Scientist: The target is serine/threonine-protein kinase BRI1-like protein 2 from Triticinae: MAGIDLSGNSLSQEIPGGLTTLLGLRYLNLSGNHLSGCIPEDIGNLVLLESLDLSQNQLSGEIPPSFAALKAMSALNLSTNDLSGRIPTGSQLQTLVDPSIYSNNPGLCGFPLKDCVNSSDTDAK

The starting antibody Fv, numbered sequentially along each chain, is: VH: DVQLQESGPGLVKPSQSLSLTCSVTGYSIIYGGEWNWIRQFPGNKLEWMGYITGRGNTNYNPSLKNRVSITRDTSKNQFFLKLNSVTAEDTARYYCTRRRQSYFYWGQGTLVTVSA VL: DIVMTQSQKFMSTSVGDRVSITCKASQNIFKSVAWYQQKPGQSPKLLIYSATKRHTGVPDRFTGSGSGTDFTLTINNMKSEDLADYFCQQSENWPYTFGAGTKLELK

This is the structural model for those sequences.
């Protein structure tokens, strides 16, 4: 079994990039901490990941495009962070239709949230 | 594109506070991101000072010993640096930046000289 | 704090040369490195991020390599416009830190 649950702790600073080298990881729960900075851009290396909960932290930046590589994902929660930009698209990722996965991130746009406004006020690159 | 522009006094007397403004265009800071201050000393050494997020959360370089504070005014799309009790060693070019994943997007920089 | 060390403060080079600038981190930072070019009077300009990825508009002659603690910026077929200061920067964790820089000069 390859799961890490450190939810509900006082973890601070950034998610270590080394987490993305744990290729056998299927379950990761870091919710309810004080984690900051960006989600590691190589998160898509965790191709076996079935459940990811990073909710209720201070994570910022964009959701990495590598999320599209997470073909085994069945449960996702990124709610209540400071994430911004367009939600990545991908065949598995688009099956996760519940907008509450991304709630309380006012800078996020794209399915299953409202479409990104192609305007100067929202960075949708 | 996002653009960042620093403004503020170029000369500050020792023991006073340094105050700078970063004006952001092309992106609303309330929509997230890390909005940083980085300074470059004579001799080119770079030091990250801290950031504020769209929600107002801050992290500061411990080397600044609580002399630094970063605030924001989302209605003006600006964020601010205050550095207390400055000395000549705080003379530097001050940049505001936006972090993108593993790198920074930089403003133009403004020179601040601390001198009697 | 993660210390980023650029052991060469100056490097003499000639147009057309292959130049390698190194940067060493005090602990494993995986690929969390960016490289910047800075010319006098200008702000730092991004060249390479995530150790190996070239930023949009950066010429193919700039390449980044390495992971873990040892990183290299390579300039193939050096041009006169490449004479500048070069800095590495880690983004693994705050406080974010920079190398002291390497200045490229003509022989």
């Amino acid at each position: 079994m390859a799961g890490i649950d450190l939810s509900g702790n006082s973890l601070s600073q950034e998610i270590p990039g080394g987490l993305t080298t744990l290729l056998g990881l299927r379950y990761l729960n870091l919710s309810g901490n004080h984690l900051s900075g960006c989600i590691p851009e190589d998160i898509g290396n965790l191709v076996l990941l079935e459940s990811l909960d990073l909710s209720q932290n201070q994570l910022s930046g964009e959701i990495p495009p590598s999320f599209a590589a997470l073909k085994a994902m069945s449960a996702l929660n990124l709610s209540t962070n400071d994430l911004s930009g367009r939600i990545p698209t991908g065949s598995q990722l688009q099956t996760l239709v519940d907008p509450s996965i991304y709630s309380n991130n006012p800078g996020l746009c794209g399915f299953p949230l409202k479409d990104c406004v192609n305007s100067s006020d929202t960075d949708a690159k | 594109d996002v653009q960042l522009q620093e403004s503020g006094p170029g000369l500050v007397k020792p023991s006073q506070s340094l105050s700078l403004t970063c004006s952001v265009t092309g992106y609303s800071i309330i929509y997230g991101g890390e909005w940083n201050w980085i300074r470059q000393f004579p001799g080119n050494k770079l030091e990250w000072m801290g950031y504020i997020t769209g929600r107002g959360n801050t992290n500061y370089n411990p080397s600044l010993k609580n002399r630094v504070s970063i605030t924001r005014d989302t209605s003006k799309n600006q964020f601010f640096l205050k550095l207390n009790s400055v000395t000549a060693e705080d003379t530097a070019r001050y940049y505001c930046t936006r972090r993108r994943q593993s790198y920074f997007y930089w403003g133009q920089g403004t020179l601040v000289t601390v001198s009697a | 704090d993660i210390v980023m060390t650029q052991s060469q403060k100056f490097m003499s080079t000639s147009v057309g040369d292959r130049v390698s600038i190194t940067c060493k981190a005090s602990q494993n930072i995986f690929k969390s490195v960016a490289w910047y070019q800075q010319k006098p009077g200008q702000s730092p300009k991004l060249l390479i991020y995530s150790a190996t990825k070239r930023h949009t508009g950066v010429p193919d002659r700039f390449t980044g390599s390495g992971s873990g603690t040892d990183f290299t910026l390579t300039i193939n077929n050096m041009k006169s416009e490449d004479l500048a200061d070069y800095f590495c920067q880690q983004s693994e964790n705050w406080p974010y830190t920079f190398g002291a820089g390497t200045k490229l000069e003509l022989k």

Colleague: All structures and outcomes here are computed, and none is experimentally confirmed.

Scientist: Should VH glycine 33 to asparagine, with VL phenylalanine 30 to tryptophan, serine 32 to lysine and tryptophan 94 to arginine, go into affinity maturation?

Colleague: Yes, predicted binding improves greatly, and this candidate becomes the parent. VL Lys32 adds a hydrogen bond to the target's Ile15 backbone. VL Arg94 keeps tryptophan's bond to target Ser36 and adds bonds to Ser12 and Gln13. VL Trp30 still lies against target Gly17 and Gly18, while VH Asn33 makes little contact. The added bonds may outweigh those lost nearby, but no single replacement can take the credit.

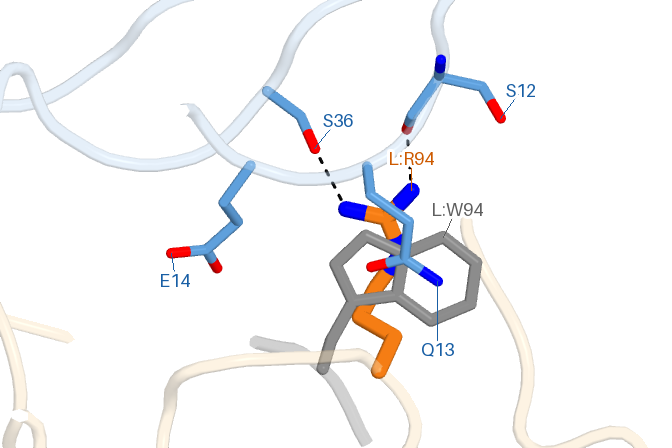
VL tryptophan 94 to arginine, with the old side chain gray, the new one orange, and target Ser12, Gln13, Glu14 and Ser36 blue. The close-ups each come from a single predicted structure, whose polar contacts are dashed; a bond that most other predictions lack is treated as absent in the text.

Scientist: If VL tyrosine 96 to leucine were the only difference, would binding remain the same?

Colleague: Yes, roughly, in the prediction, so the parent stays. Leucine loses tyrosine's hydrogen bond to target Glu14, but VH Glu34 regains one to target Ser60, perhaps compensating.

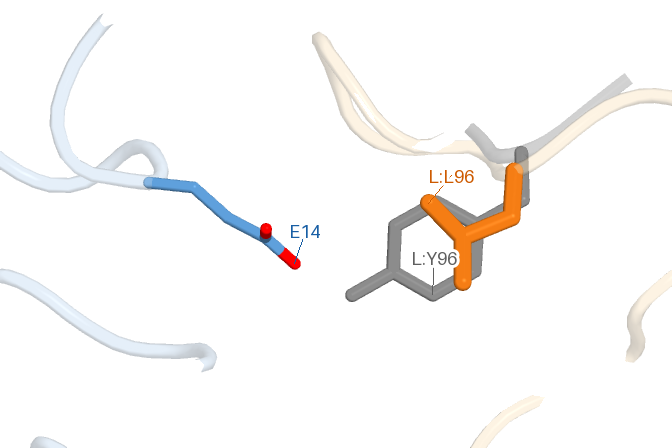
VL tyrosine 96 to leucine beside target Glu14.

Scientist: Would VH glycine 32 to alanine be a gain or a loss?

Colleague: A predicted loss. Alanine keeps the backbone bond to target Gly61 and now presses against Asp82, while VH Gly54 and Arg55 lose their backbone bonds to that aspartate. Even a methyl group seems to crowd this spot.

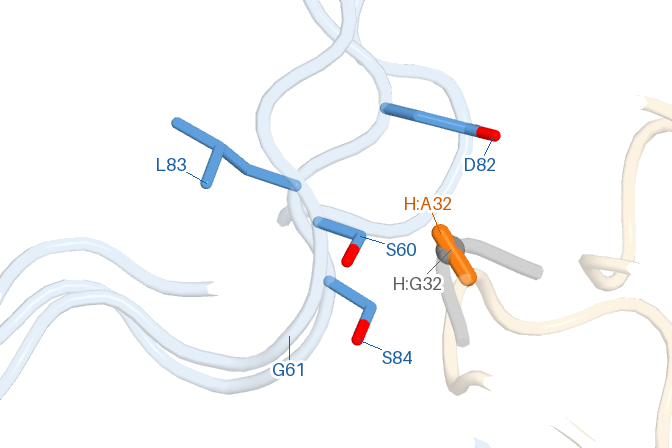
VH glycine 32 to alanine near target Gly61, Asp82 and Ser84.

Scientist: Suppose someone swaps in VH tyrosine 31 to aspartate. Is that an upgrade?

Colleague: No, the prediction is a wash, and the parent stays. Aspartate keeps the contact with target Gly107, loses that with Asp121 and bonds to Ser84 through its own backbone. The ring seems dispensable in this parent.

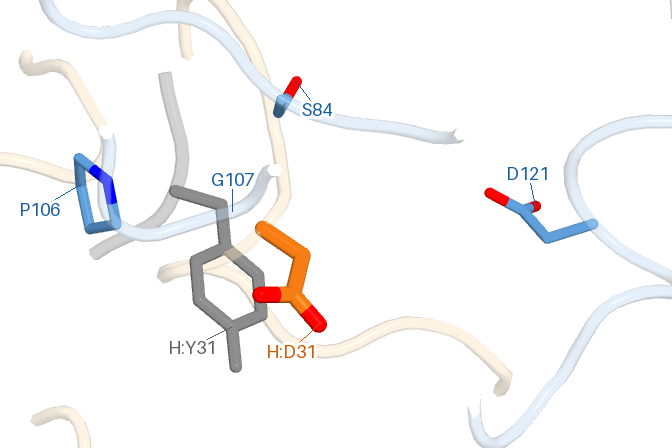
VH tyrosine 31 to aspartate near target Ser84, Gly107 and Asp121.

Scientist: Is VH tyrosine 27 to phenylalanine affinity-enhancing, affinity-reducing or neutral?

Colleague: Neutral, as modelled, so it is not kept. Removing the hydroxyl removes a hydrogen bond to target Ser84, and the ring moves from Ser120 to Thr122. That bond apparently contributes little.

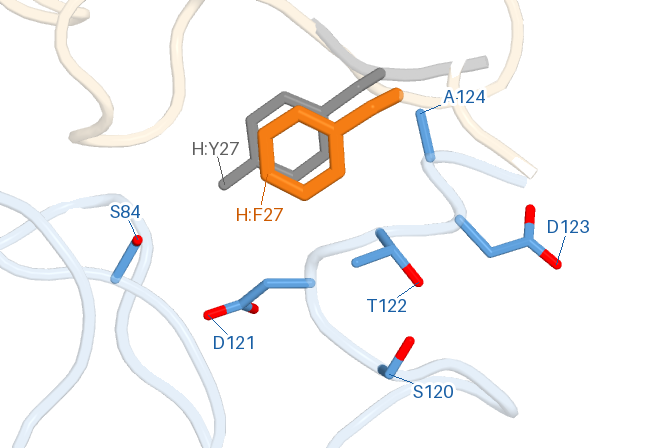
VH tyrosine 27 to phenylalanine near target Ser84, Ser120 and Thr122.

Scientist: What does VH tyrosine 27 to leucine do to complex formation?

Colleague: It is predicted to favor it, making this the new parent. Leucine gives up the Ser84 bond and only brushes target Ser119, Ser120 and Thr122. However, VH Tyr31, also in CDR-H1, leaves target Gly107, settles against Glu62 and Gly85, and hydrogen-bonds to Glu62. The benefit is probably indirect, with leucine letting that tyrosine sit better.

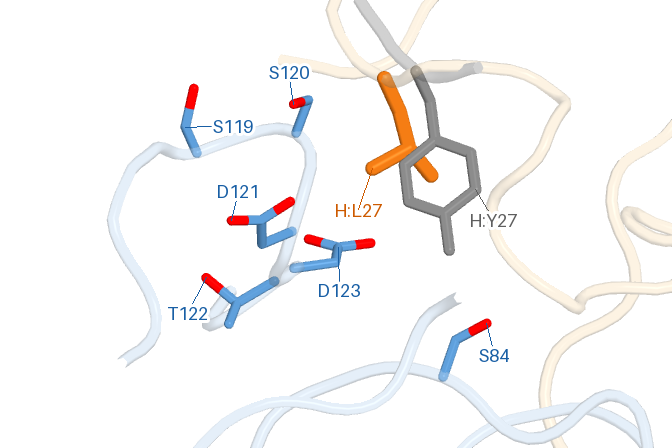
VH tyrosine 27 to leucine near target Ser84, Ser119, Ser120 and Thr122.

Scientist: Should we take forward VH serine 28 to threonine, asparagine 33 to phenylalanine and arginine 99 to threonine, with VL lysine 53 to serine?

Colleague: No, predicted binding falls sharply. Salt bridges disappear from VH Arg99 to target Glu14 and from VL Lys53 to target Glu41, although VL Arg94 picks up Glu14. VH Phe33 rests on target Gly61 and Glu62, VH Tyr31 loses Glu62, and VH Thr28 makes no lasting contact. Removing positive charges from this acidic interface plausibly hurts, though the effects cannot be separated.

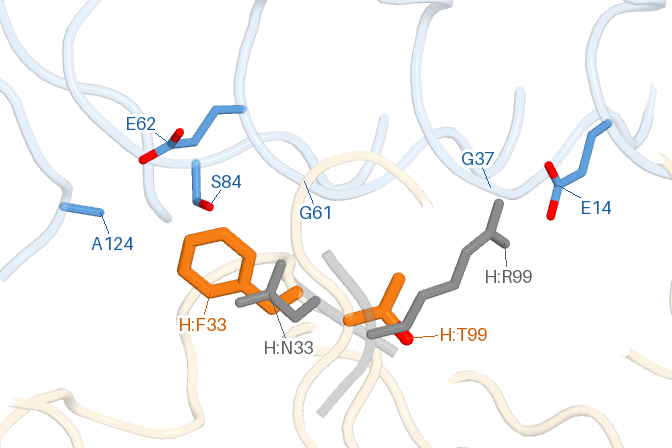
VH asparagine 33 to phenylalanine and arginine 99 to threonine near target Glu14, Gly61 and Glu62.

Scientist: With VH arginine 99 to histidine, plus VL lysine 32 to arginine, glutamate 92 to phenylalanine and tyrosine 96 to leucine, would binding hold steady?

Colleague: No, it is expected to drop steeply, and no reliable binding arrangement emerges. The original residues bond to target Glu14 and the Ile15 and Gly17 backbones. Leu96 alone was tolerated in an earlier parent, but disturbing this whole stretch may be too much.

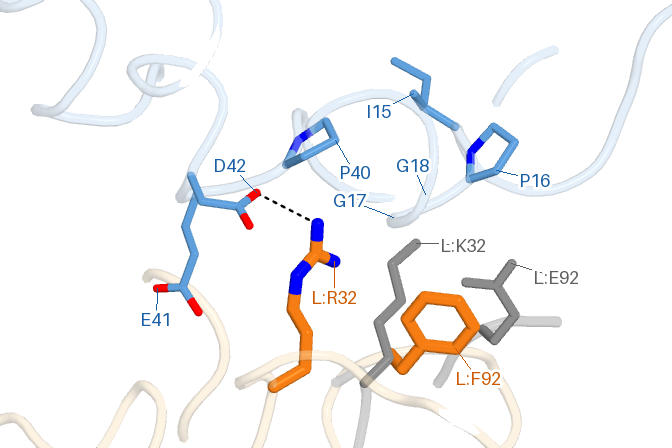
VL lysine 32 to arginine and glutamate 92 to phenylalanine near target Ile15 and Gly17.

Scientist: Are VH threonine 53 to serine and arginine 55 to asparagine, with VL tryptophan 30 to phenylalanine and lysine 32 to glycine, a gain or a loss?

Colleague: A large predicted loss. In the parent, VH Thr53 and Arg55 hold target Asp82, with the arginine also reaching the Asn81 and Asn104 backbones. The VL pair holds target Ile15, Gly17 and Gly18. Smaller side chains may loosen both patches, but the candidate's placement is too uncertain to tell.

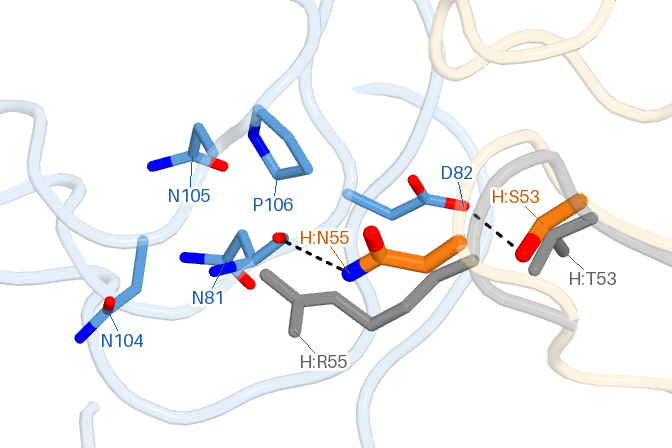
VH arginine 55 to asparagine and threonine 53 to serine near target Asn81, Asp82 and Asn104.

Scientist: Suppose we combine VH glycine 32 to arginine, threonine 53 to valine and arginine 99 to proline with VL serine 91 to aspartate. An upgrade?

Colleague: No, a severe predicted downgrade, with no dependable docking. Valine lacks the hydroxyl that bonds to target Asp82, and proline cannot form the Glu14 salt bridge. VL Asp91 could repel that glutamate, and VH Arg32 adds bulk. Any of these may contribute.

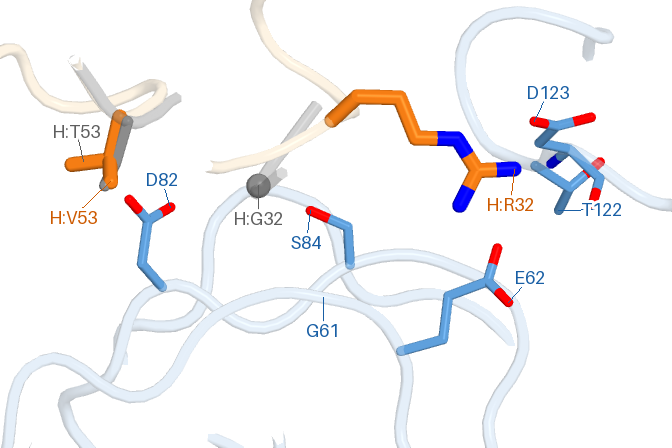
VH glycine 32 to arginine and threonine 53 to valine, overlaid on the parent's pose near target Gly61, Asp82 and Ser84.

Scientist: How would you classify VH leucine 27 to histidine?

Colleague: Affinity-reducing, by prediction. Histidine loses leucine's light contacts, and VH Tyr31 retreats from target Glu62 and Gly85 to Gly107. This reverses the shift seen with leucine, suggesting that position 27 acts through Tyr31.

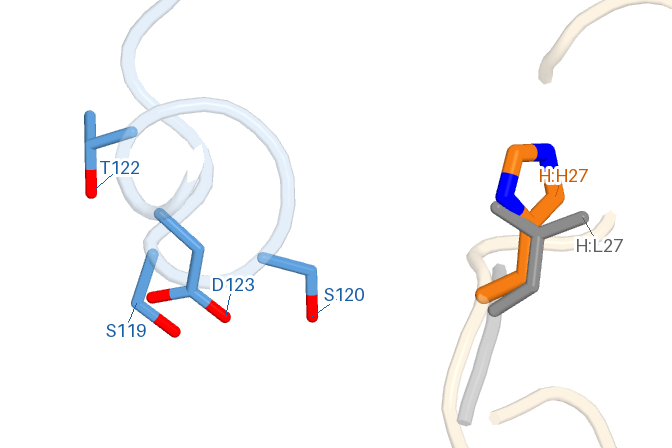
VH leucine 27 to histidine near target Ser119, Ser120 and Thr122.

Scientist: And how does VH arginine 99 to lysine affect complex formation?

Colleague: It is predicted to disfavor it. Lysine keeps the charge but only grazes target Glu14, losing the salt bridge. Arginine's longer reach and forked tip probably matter in this CDR-H3 position.

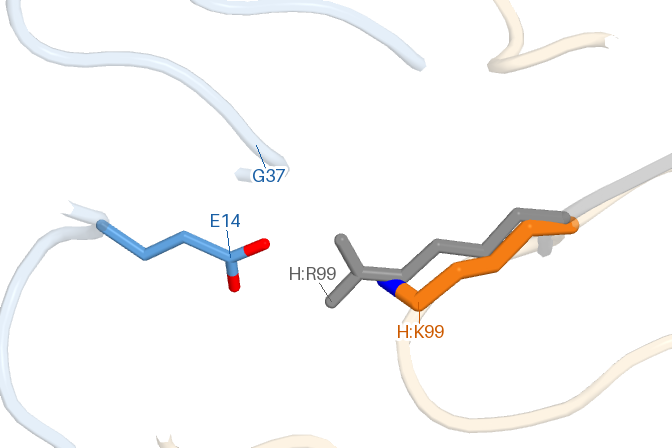
VH arginine 99 to lysine near target Glu14 and Gly37.

Scientist: Should VH tyrosine 31 to methionine go into maturation?

Colleague: No, it seems to undermine predicted binding. In this parent, tyrosine lies against target Glu62, Ser84, Gly85, Asp121 and Thr122, and hydrogen-bonds to Glu62 and the Asp123 backbone. Methionine offers only a backbone bond to Ser84. Aspartate was tolerated here before Leu27 arrived, presumably because tyrosine then had less to lose.

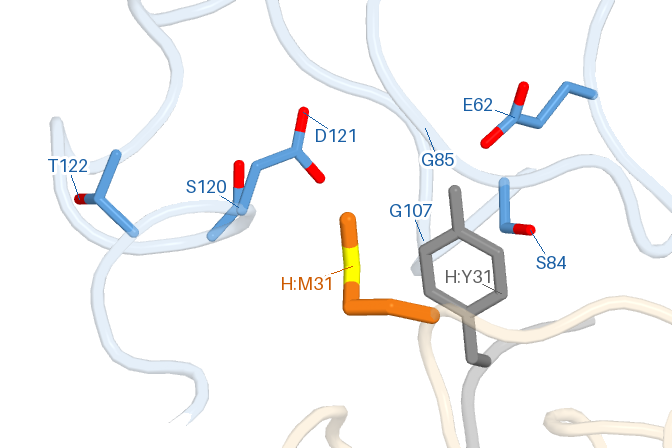
VH tyrosine 31 to methionine near target Glu62, Ser84, Gly85 and Asp121.

Scientist: If only VH tyrosine 31 to phenylalanine differed from the parent, would binding be unchanged?

Colleague: No, it is predicted to decrease. The ring keeps its packing, but the bonds to target Glu62 and Asp123 vanish, which points to the hydroxyl as important.

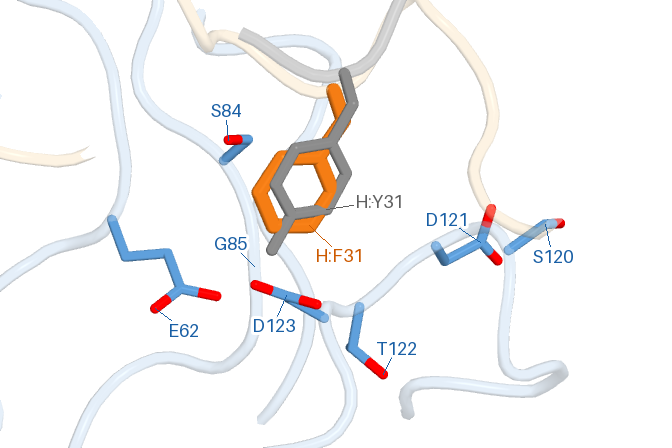
VH tyrosine 31 to phenylalanine near target Glu62, Ser84 and Asp123.

Scientist: Is VH glycine 32 to arginine on its own a gain or a loss?

Colleague: A heavy predicted loss. Arginine touches target Asp121 but forfeits glycine's backbone bonds to Gly61 and Ser84, and VH Tyr31 leaves Glu62. As with alanine, the loop seems to lack room for a side chain.

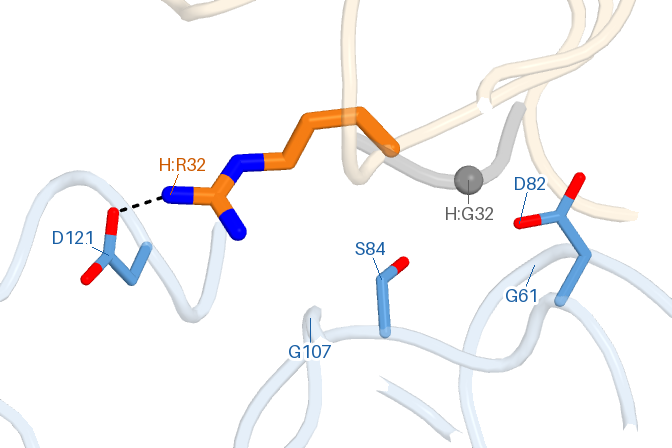
VH glycine 32 to arginine near target Gly61, Ser84 and Asp121.

Scientist: Suppose we use VH asparagine 59 to tyrosine and arginine 100 to glycine, with VL tryptophan 30 to phenylalanine and lysine 32 to serine. Is that an upgrade?

Colleague: No, a major predicted downgrade. VH Tyr59 gains contacts with target Ser36 and Gln58, and VL Phe30 still covers Gly17 and Gly18. But VH Gly100 trades salt bridges to target Glu62 and Asp123 for a backbone bond, and VL Ser32 loses the Ile15 bond. The antibody shifts and VH Tyr31 loses Glu62, so the cause may be shared.

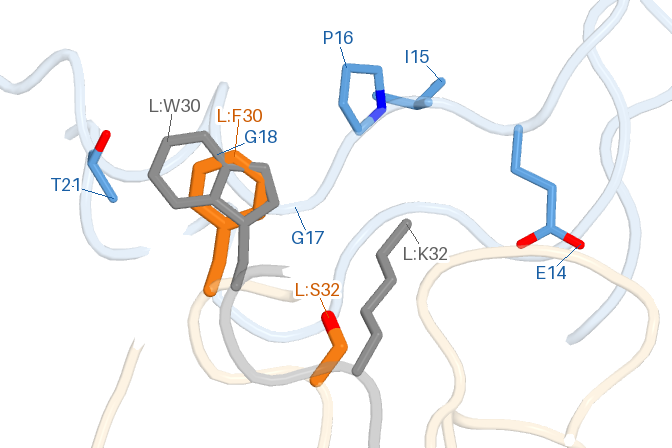
VL tryptophan 30 to phenylalanine and lysine 32 to serine near target Ile15, Gly17 and Gly18.

Scientist: Which design comes out best overall?

Colleague: The parent carrying VH Leu27 and Asn33 with VL Trp30, Lys32 and Arg94. Its predicted binding is far better than the start's, with moderate confidence in the interface: VH: DVQLQESGPGLVKPSQSLSLTCSVTGLSIIYGNEWNWIRQFPGNKLEWMGYITGRGNTNYNPSLKNRVSITRDTSKNQFFLKLNSVTAEDTARYYCTRRRQSYFYWGQGTLVTVSA VL: DIVMTQSQKFMSTSVGDRVSITCKASQNIWKKVAWYQQKPGQSPKLLIYSATKRHTGVPDRFTGSGSGTDFTLTINNMKSEDLADYFCQQSENRPYTFGAGTKLELK

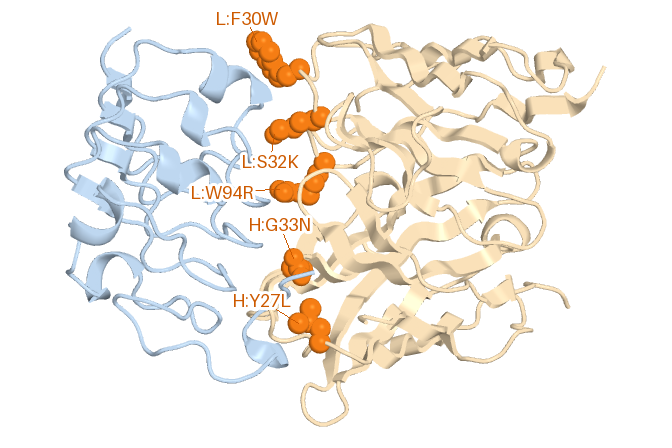
The final complex, with the target pale blue, the antibody pale orange and side chains differing from the start as orange spheres.

Scientist: What does this target want from a binder?

Colleague: The predictions favor positive charges and hydrogen-bond donors placed precisely against its acidic loops. Single replacements support VH Arg99 for target Glu14, VH Tyr31 with its hydroxyl for Glu62, glycine at VH 32, and leucine over a ring at VH 27.

Contacts and combined replacements give weaker support to VH Arg100 for target Glu62 and Asp123, VH Thr53 and Arg55 around Asp82, and VL Lys53 for Glu41. The same goes for VL Lys32 and Arg94 along the target backbone, and an aromatic VL 30 over Gly17 and Gly18.

The predictions argue against a side chain at VH 32, even a conservative swap for VH Arg99, and changes that draw VH Tyr31 away from target Glu62.